# Substitutions in a minibinder against a DUF433 protein

This site on a DUF433 domain-containing protein from Xenococcus sp. PCC 7305 mixes aliphatic and aromatic side chains with acids, bases and amides, across both helices and loops. A binder has to cover the greasy parts while supplying partners for any polar groups it takes away from water.

Target sequence: MFSTIKLEDYFDFYSANDIRLKGHRVGIENILDYYLEGYTPEEINGNLPSLSLEEIHATITYYLHNRPQIDTYLADLTEDREQRYQEFYVNPPAIVRKLQAEMARRVTKKR

Starting 70-residue minibinder: DDLINELKNDIVDLAILLFKGDVKPEDIERIGSMLAKAKAKWEKLKDDSEEVKELEFLLKEAESIYRKLR

Structure prediction before any mutation:
Amino acid sequence: MFSTIKLEDYFDFYSANDIRLKGHRVGIENILDYYLEGYTPEEINGNLPSLSLEEIHATITYYLHNRPQIDTYLADLTEDREQRYQEFYVNPPAIVRKLQAEMARRVTKKR
Amino acid sequence: DDLINELKNDIVDLAILLFKGDVKPEDIERIGSMLAKAKAKWEKLKDDSEEVKELEFLLKEAESIYRKLR
Repeated sequence: MFSTIKLEDYFDFYSANDIRLKGHRVGIENILDYYLEGYTPEEINGNLPSLSLEEIHATITYYLHNRPQIDTYLADLTEDREQRYQEFYVNPPAIVRKLQAEMARRVTKKR
Repeated sequence: DDLINELKNDIVDLAILLFKGDVKPEDIERIGSMLAKAKAKWEKLKDDSEEVKELEFLLKEAESIYRKLR
């Protein structure tokens, strides 16, 4: 006898805008961004080594089965990213300011 | 947190290599290796603080630049 698994058992649904692989920090968008650029599951696994091929295939299958809903989900996340770009421009986060300071120090030391 | 600080340092080192004027083929391979290590650290983080979200954002930007270089 073999086990029966529901496709949604691979995921944690934290909110309408936060779907992750169960037990991982990796959101489905992290996998699907690669897939939609033409990456194979094996190539995706090479870029996200904490994941199994089973988990990657499950995410792709989940996308293909729910394409209109997940296309909207991905578009909403892209809009949030664009909003974050604007916030970074107006009020750069501390990590960005620290990065800029470190780069300035290294440029100055080269002289 | 040591892991967050390690990730911050990885991102700084990536930015320096990505924004130098003449990125050589051996630099591209080195950037890819550094990016993989940084992503592995990001995957191990337990919290979703604004700081961690900022690091994820910067890491995705570094990967986008890397994809255009290779």

All structures and binding effects here were computed rather than measured, and may be mistaken. Each variant was made from the best design so far, called the parent.

## E43P+V52F

In our computational screen, E43P+V52F was predicted to weaken binding. Neither this variant nor the starting design could be placed reliably on the target, so contacts offered no explanation. Proline may have disturbed binder helix 2, and phenylalanine added bulk to helix 3.

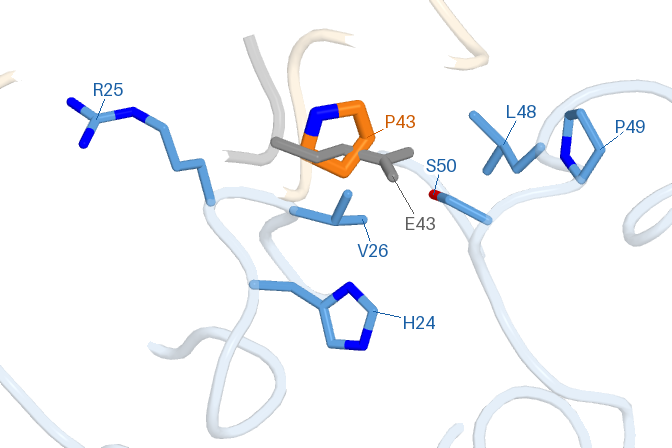
E43P is shown with target His24, Arg25, Val26 and Ser50, with the old side chain gray, the new one orange and target residues blue. Dashes in these pictures mark polar contacts in a single prediction; only those that persist from model to model count as bonds in the text.

## K39R+E63Q

The modelled interaction of K39R+E63Q lost strength against the parent. The substitutions kept a positive charge in helix 2 and removed a negative one from helix 3, but the binding geometry remained too uncertain to assign a cause.

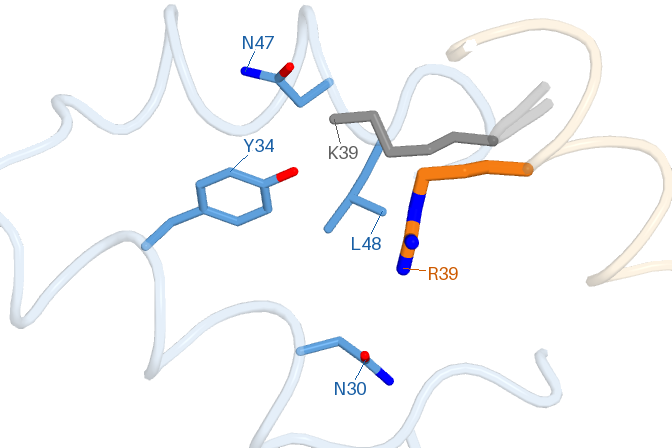
K39R is shown with target Asn30, Tyr34, Asn47 and Leu48.

## E50L+F57Y

The predicted effect of E50L+F57Y was to reduce binding. Helix 3 traded an acid for a hydrophobe and gained a hydroxyl on an aromatic ring. Again there were no dependable contacts to interpret.

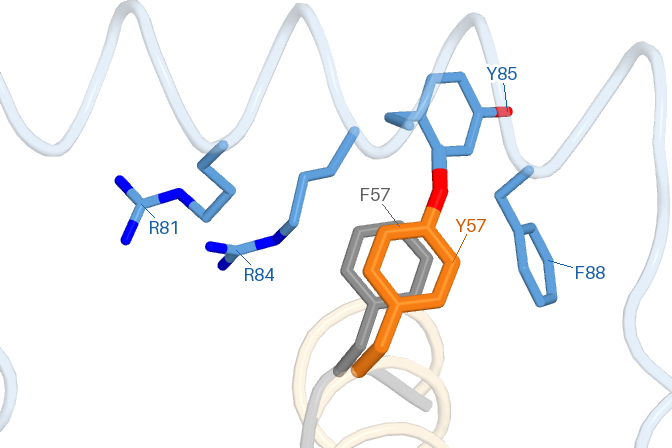
F57Y is shown with target Arg81, Arg84, Tyr85 and Phe88.

## I16R+E54D

For I16R+E54D, binding was expected to be weaker than the parent's. Helix 1 gained a charge and helix 3 took aspartate, a poorer helix former than glutamate. With docking still unresolved, the cause stayed open, and the starting design remained the parent.

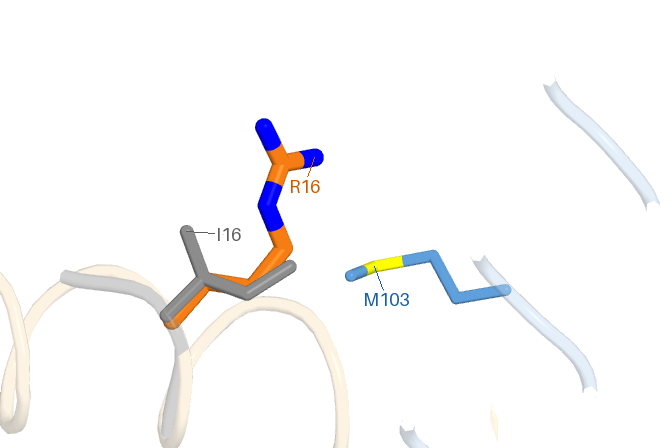
I16R is shown with target Met103, with the old binder laid onto the new pose.

## K8L+A15R

K8L+A15R yielded a binder predicted to grip the target more firmly than the parent did. A well-defined complex now emerged. In binder helix 1, Leu8 lay against target Ile95, Lys98 and Leu99, while Arg15 rested on target Leu99 and Met103.

This stretch of target helix is largely nonpolar, so it plausibly suited leucine better than lysine, and arginine's hydrocarbon stem could reach further than alanine. Their separate contributions were unknown, and both were carried forward.

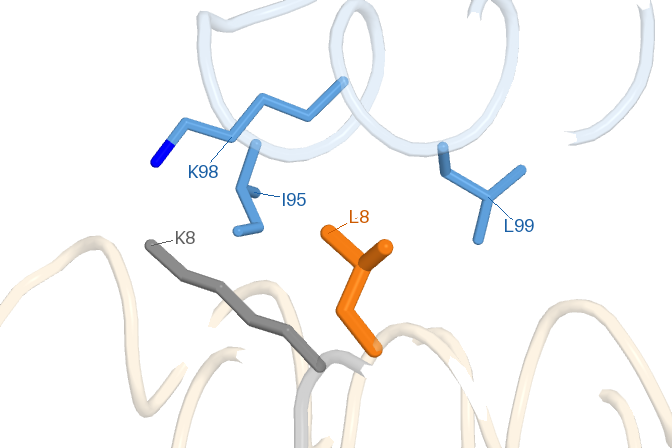
K8L is shown with target Ile95, Lys98 and Leu99.

## E43R+R67Y

Our screen predicted that E43R+R67Y would weaken binding greatly. In the parent, binder Glu43 touched target Val26 and hydrogen-bonded to Ser50, while binder Arg67 lay against target Tyr34 and formed a salt bridge with Glu37. The variant had no reliable placement. Reversing one charge and removing the other probably spoiled these polar pairings.

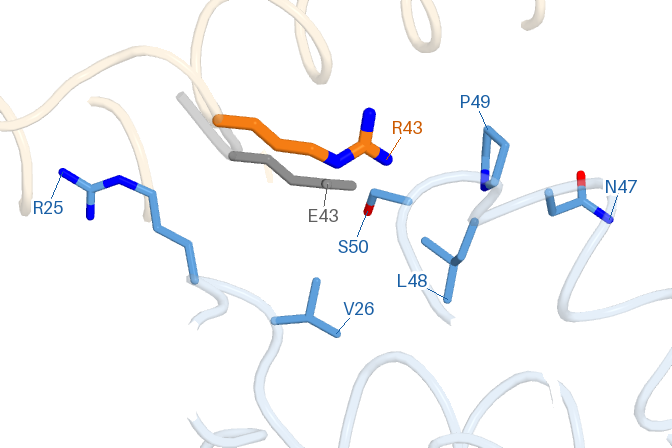
E43R is shown with target Arg25, Val26, Leu48 and Ser50.

## L8Q+L58D

The computed interaction of L8Q+L58D lost a great deal of strength against the parent. Binder Leu8 had covered target Ile95, Lys98 and Leu99, and Leu58 in helix 3 had met target Phe88. An amide and a carboxylate are costly to bury against such surfaces, which may explain why the complex was no longer well defined.

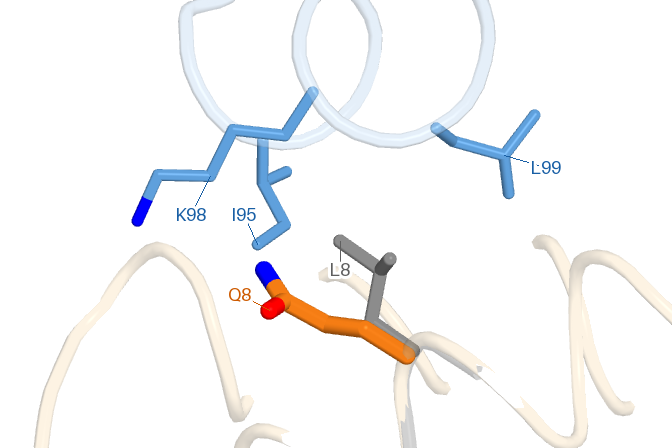
L8Q is shown with target Ile95, Lys98 and Leu99, with the variant laid onto the earlier design's pose.

## I16L+L35N

What I16L+L35N did to predicted binding was improve it greatly. Binder Leu16 leaned on target Arg106, as isoleucine had. In helix 2, Leu35 had lacked a consistent partner, whereas Asn35 hydrogen-bonded to target Tyr34.

Nearby, binder Ala36 gained contact with target Asn47 and Pro49, and binder Lys39 moved its hydrogen bond from target Tyr34 to Asn30. A close approach between binder Glu56 and the like-charged target Glu29 disappeared, as did a salt bridge from binder Asp48 to target Arg20. The small amide may have let helix 2 seat better, although neither substitution was tested alone. Both entered the parent.

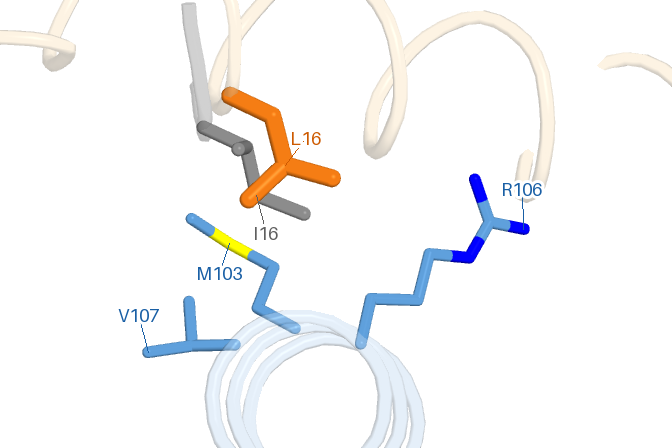
I16L is shown with target Met103, Arg106 and Val107.

## F57V+R70V

For F57V+R70V, expected binding was about on par with the parent's. Binder Val57 met the same target residues as phenylalanine had: Arg81, Arg84, Tyr85 and Phe88. At the binder's C terminus, valine gave up Arg70's contact with target Tyr39, its salt bridge to Glu43 and its hydrogen bond to the Gly38 backbone.

Gains elsewhere, including a hydrogen bond from binder Arg15 to target Tyr85, may have offset these losses and that of binder Asn35's hydrogen bond. The parent was retained.

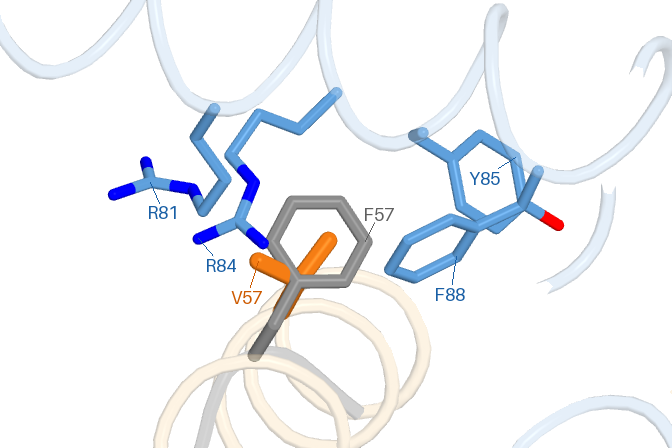
F57V is shown with target Arg81, Arg84, Tyr85 and Phe88.

## K39I+E43P

K39I+E43P gave a binder modelled to hold the target far less firmly. Binder Lys39 had hydrogen-bonded to target Asn30 and touched Leu48. Binder Glu43 had hydrogen-bonded to target His24, Ser50 and the Arg25 backbone. Neither new side chain could make such bonds, and proline may also have distorted helix 2. No dependable complex emerged.

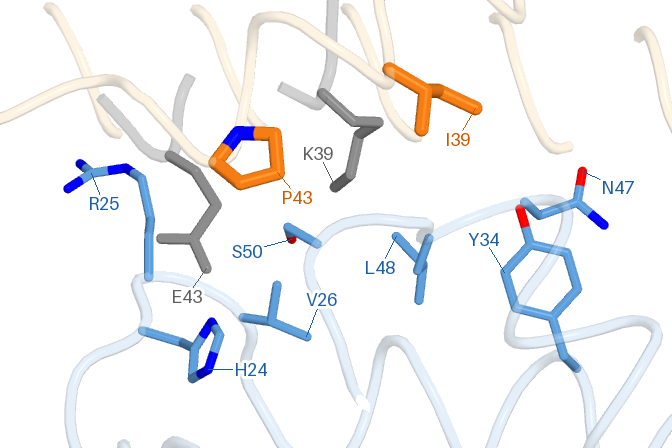
K39I+E43P is shown with target His24, Arg25, Tyr34, Leu48 and Ser50.

## A40S+E43L

In the screen, A40S+E43L was predicted to weaken binding sharply. Binder Ala40 had only grazed target Pro49, and serine found no lasting partner. Binder Leu43 reached target Val26 and Leu48 but could not replace glutamate's hydrogen bonds, and binder Asn35 and Ala36 lost contacts too. New salt bridges elsewhere did not rescue the variant, suggesting that these target loops needed a hydrogen-bond acceptor more than nonpolar cover.

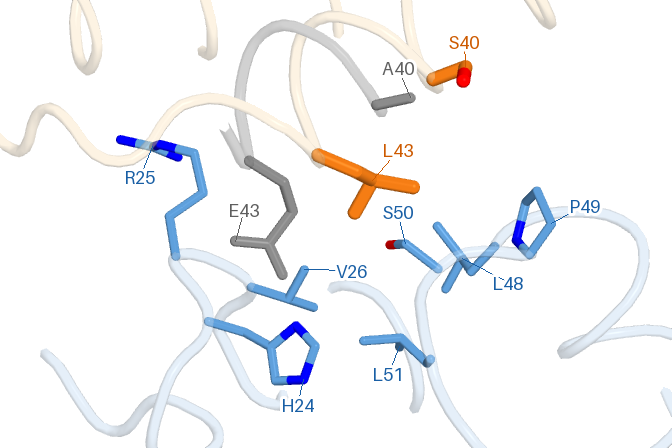
A40S+E43L is shown with target His24, Val26, Leu48, Pro49 and Ser50.

## R15Y+G32Y

The modelled interaction of R15Y+G32Y kept roughly the parent's strength. Binder Tyr15 retained arginine's contact with target Met103 but not Leu99. In helix 2, where Gly32 had just brushed target Asn47, tyrosine lay against Gly46 and Asn47 and hydrogen-bonded to the Gly46 backbone. Losses elsewhere, including the bond from binder Lys39 to target Asn30, may have cancelled the gain. Neither substitution was kept.

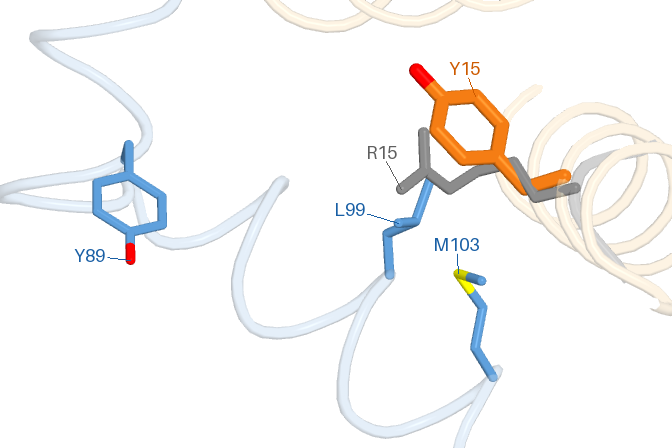
R15Y is shown with target Tyr89, Leu99 and Met103.

## D47H+R67L

The predicted effect of D47H+R67L was a large reduction in binding. Binder Asp47, in the loop after helix 2, had hydrogen-bonded through its backbone to target Arg25. Binder Arg67 had stretched across target Asp33, Tyr34, Glu37 and Tyr39, forming a salt bridge with Asp33. The variant could not be placed reliably, perhaps because leucine lacked the reach and charge for this acidic patch, though histidine could also have altered the loop.

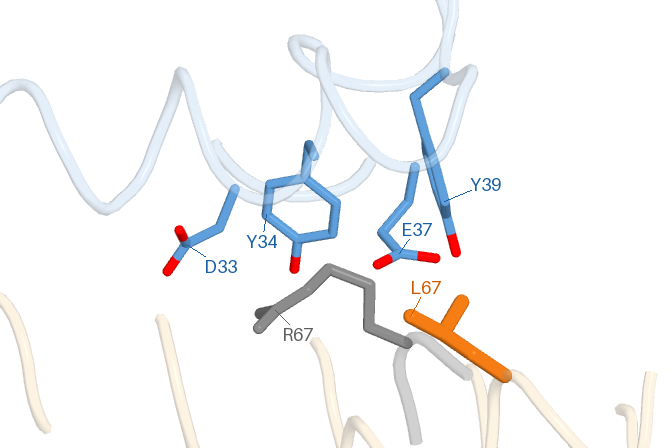
R67L is shown with target Asp33, Tyr34, Glu37 and Tyr39.

## K39W+E54G

For K39W+E54G, binding was expected to be stronger than the parent's. Binder Trp39 gave up lysine's hydrogen bond to target Asn30 and instead lay against both Asn30 and Leu48. Binder Glu54 had contacted target Phe88, Pro93 and Ile95, whereas glycine only skimmed Ile95.

Binder Glu43 gained a hydrogen bond to the target Val26 backbone, and binder Leu58 reached target Leu99. Against that, binder Arg67 lost its salt bridge to target Asp33, and binder Glu56 again approached target Glu29. The broad indole, the removal of an acid from a nonpolar patch, or both could have helped. The pair was carried forward.

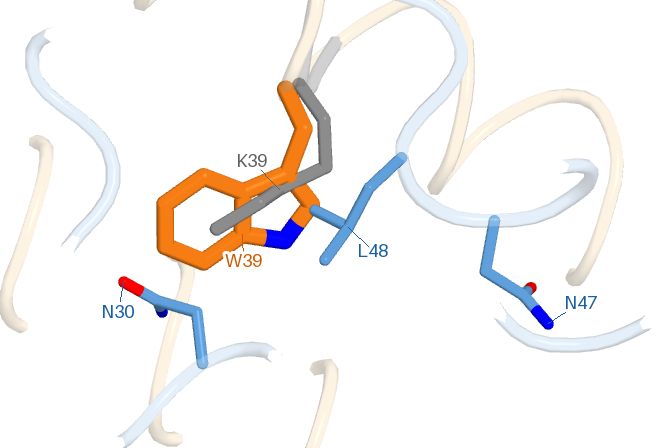
K39W is shown with target Asn30, Asn47 and Leu48.

## D47E+D48E

D47E+D48E produced a binder with a far looser predicted grip. The parent's loop had held target Arg25 through the Asp47 backbone and an Asp48 salt bridge. Both charges were preserved, yet the binding geometry became uncertain. Aspartate's shorter reach, or its aptitude for tight turns, probably mattered here.

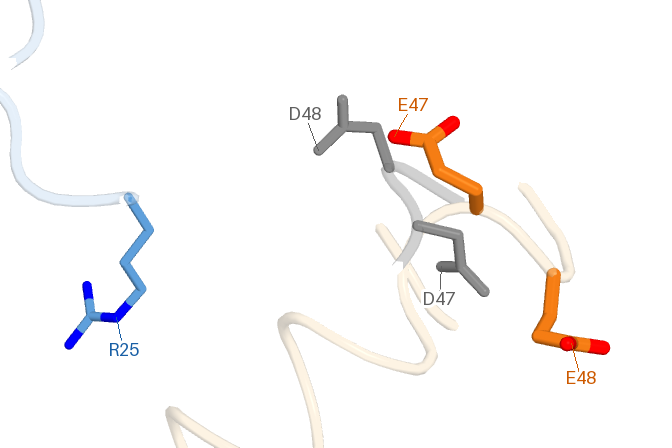
D47E+D48E is shown with target Arg25.

## L45I+D48E

The screen predicted much weaker binding for L45I+D48E. Binder Leu45 had also bonded to target Arg25 through its backbone, which beta-branched isoleucine might have shifted. No trustworthy complex remained. The recurrence of D48E cast suspicion on lengthening the acid that paired with Arg25, but it was never tested alone.

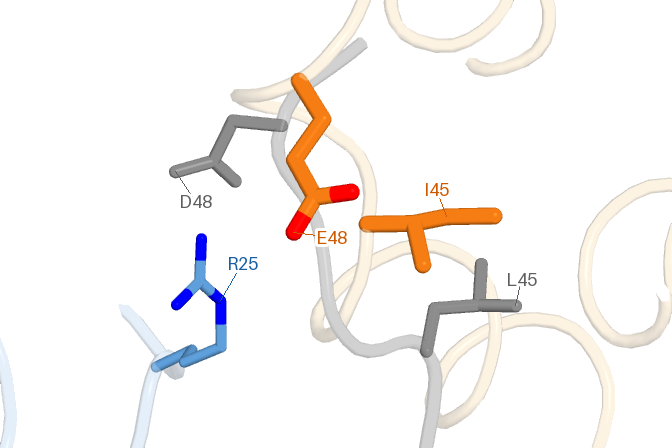
L45I+D48E is shown with target Arg25.

## R15Q+F57N

The computed interaction of R15Q+F57N fell far below the parent's in strength. Binder Arg15 had covered target Leu99 and Met103, and binder Phe57 had sat among target Arg81, Arg84, Tyr85 and Phe88. Neither amide kept a consistent contact, and the binder docked differently. Since Tyr15 and Val57 had been tolerated in other variants, lost nonpolar surface was a likelier cause than the loss of either exact side chain.

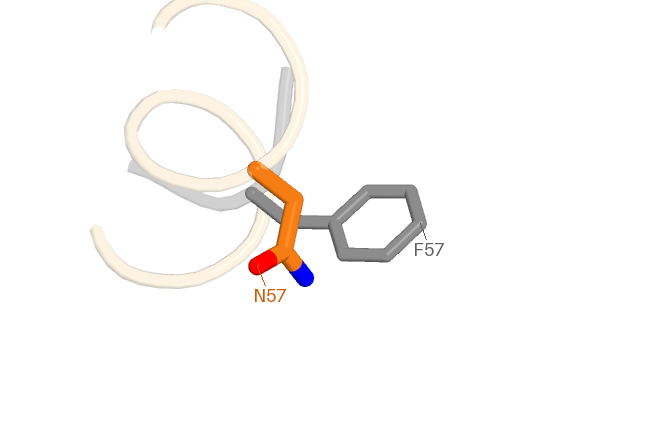
F57N is shown with the old binder laid onto the new pose and no target residue close enough to draw.

## L17K+N35L

What L17K+N35L did to predicted binding was reduce it severely. Position 17 in helix 1 had no regular target partner before or after, though lysine might have disturbed the binder's own packing. Restoring binder Leu35 replaced the hydrogen bond to target Tyr34 with a glancing contact, and binder Trp39 and Glu43 lost contact with target Asn30 and Val26, respectively. This fitted a role for Asn35 in seating helix 2, without proving it.

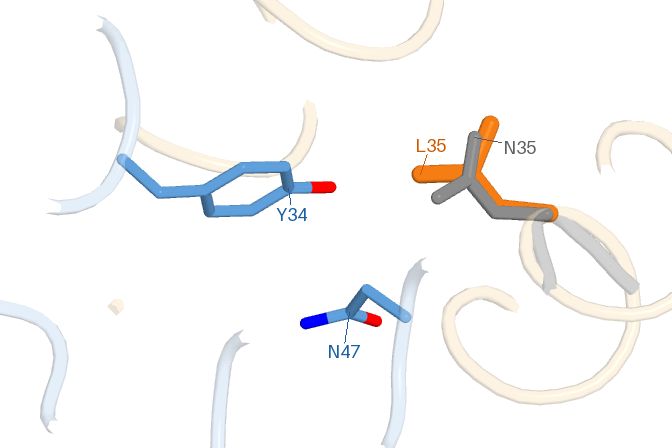
N35L is shown with target Tyr34 and Asn47.

## K8L+A15R+I16L+L35N+K39W+E54G

The best design overall was the K39W+E54G variant, which also carried K8L+A15R and I16L+L35N. It had a confidently modelled interface and was predicted to bind far better than the start.

Final sequence: DDLINELLNDIVDLRLLLFKGDVKPEDIERIGSMNAKAWAKWEKLKDDSEEVKGLEFLLKEAESIYRKLR

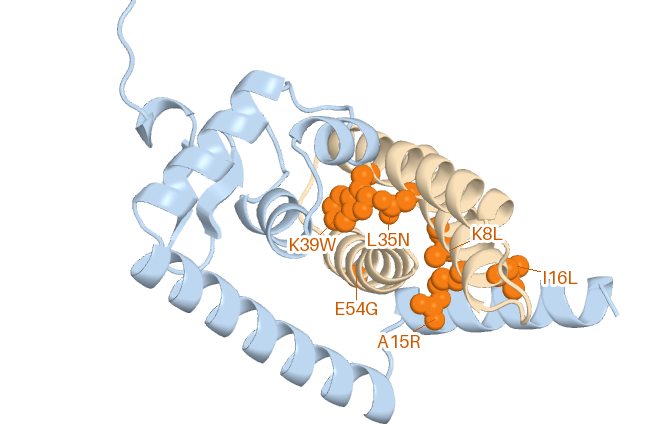
The whole final complex is shown with the target pale blue, the binder pale orange and side chains that differ from the start as orange spheres.

The predictions favored nonpolar cover for the target helix from Ile95 to Met103, supplied by binder Leu8, Ile11, Val12, Leu16, Leu55, Leu58 and a large side chain such as arginine or tyrosine at 15. Binder position 57 suited a hydrophobe, either phenylalanine or valine, against target Tyr85 and Phe88.

On the more polar side, they favored a small amide at binder 35 for target Tyr34, tryptophan at binder 39 over target Asn30 and Leu48, and glutamate at binder 43 for the target loop from His24 to Val26. They also favored keeping binder Leu45, Asp47 and Asp48 around target Arg25, and binder Arg67 beside target Asp33 and Glu37.

Because substitutions came in pairs, each preference remained an inference. The predictions argued against small polar side chains at binder 8, 57 and 58, leucine at 35, replacing Glu43 or Arg67, and even conservative changes in the loop that held target Arg25.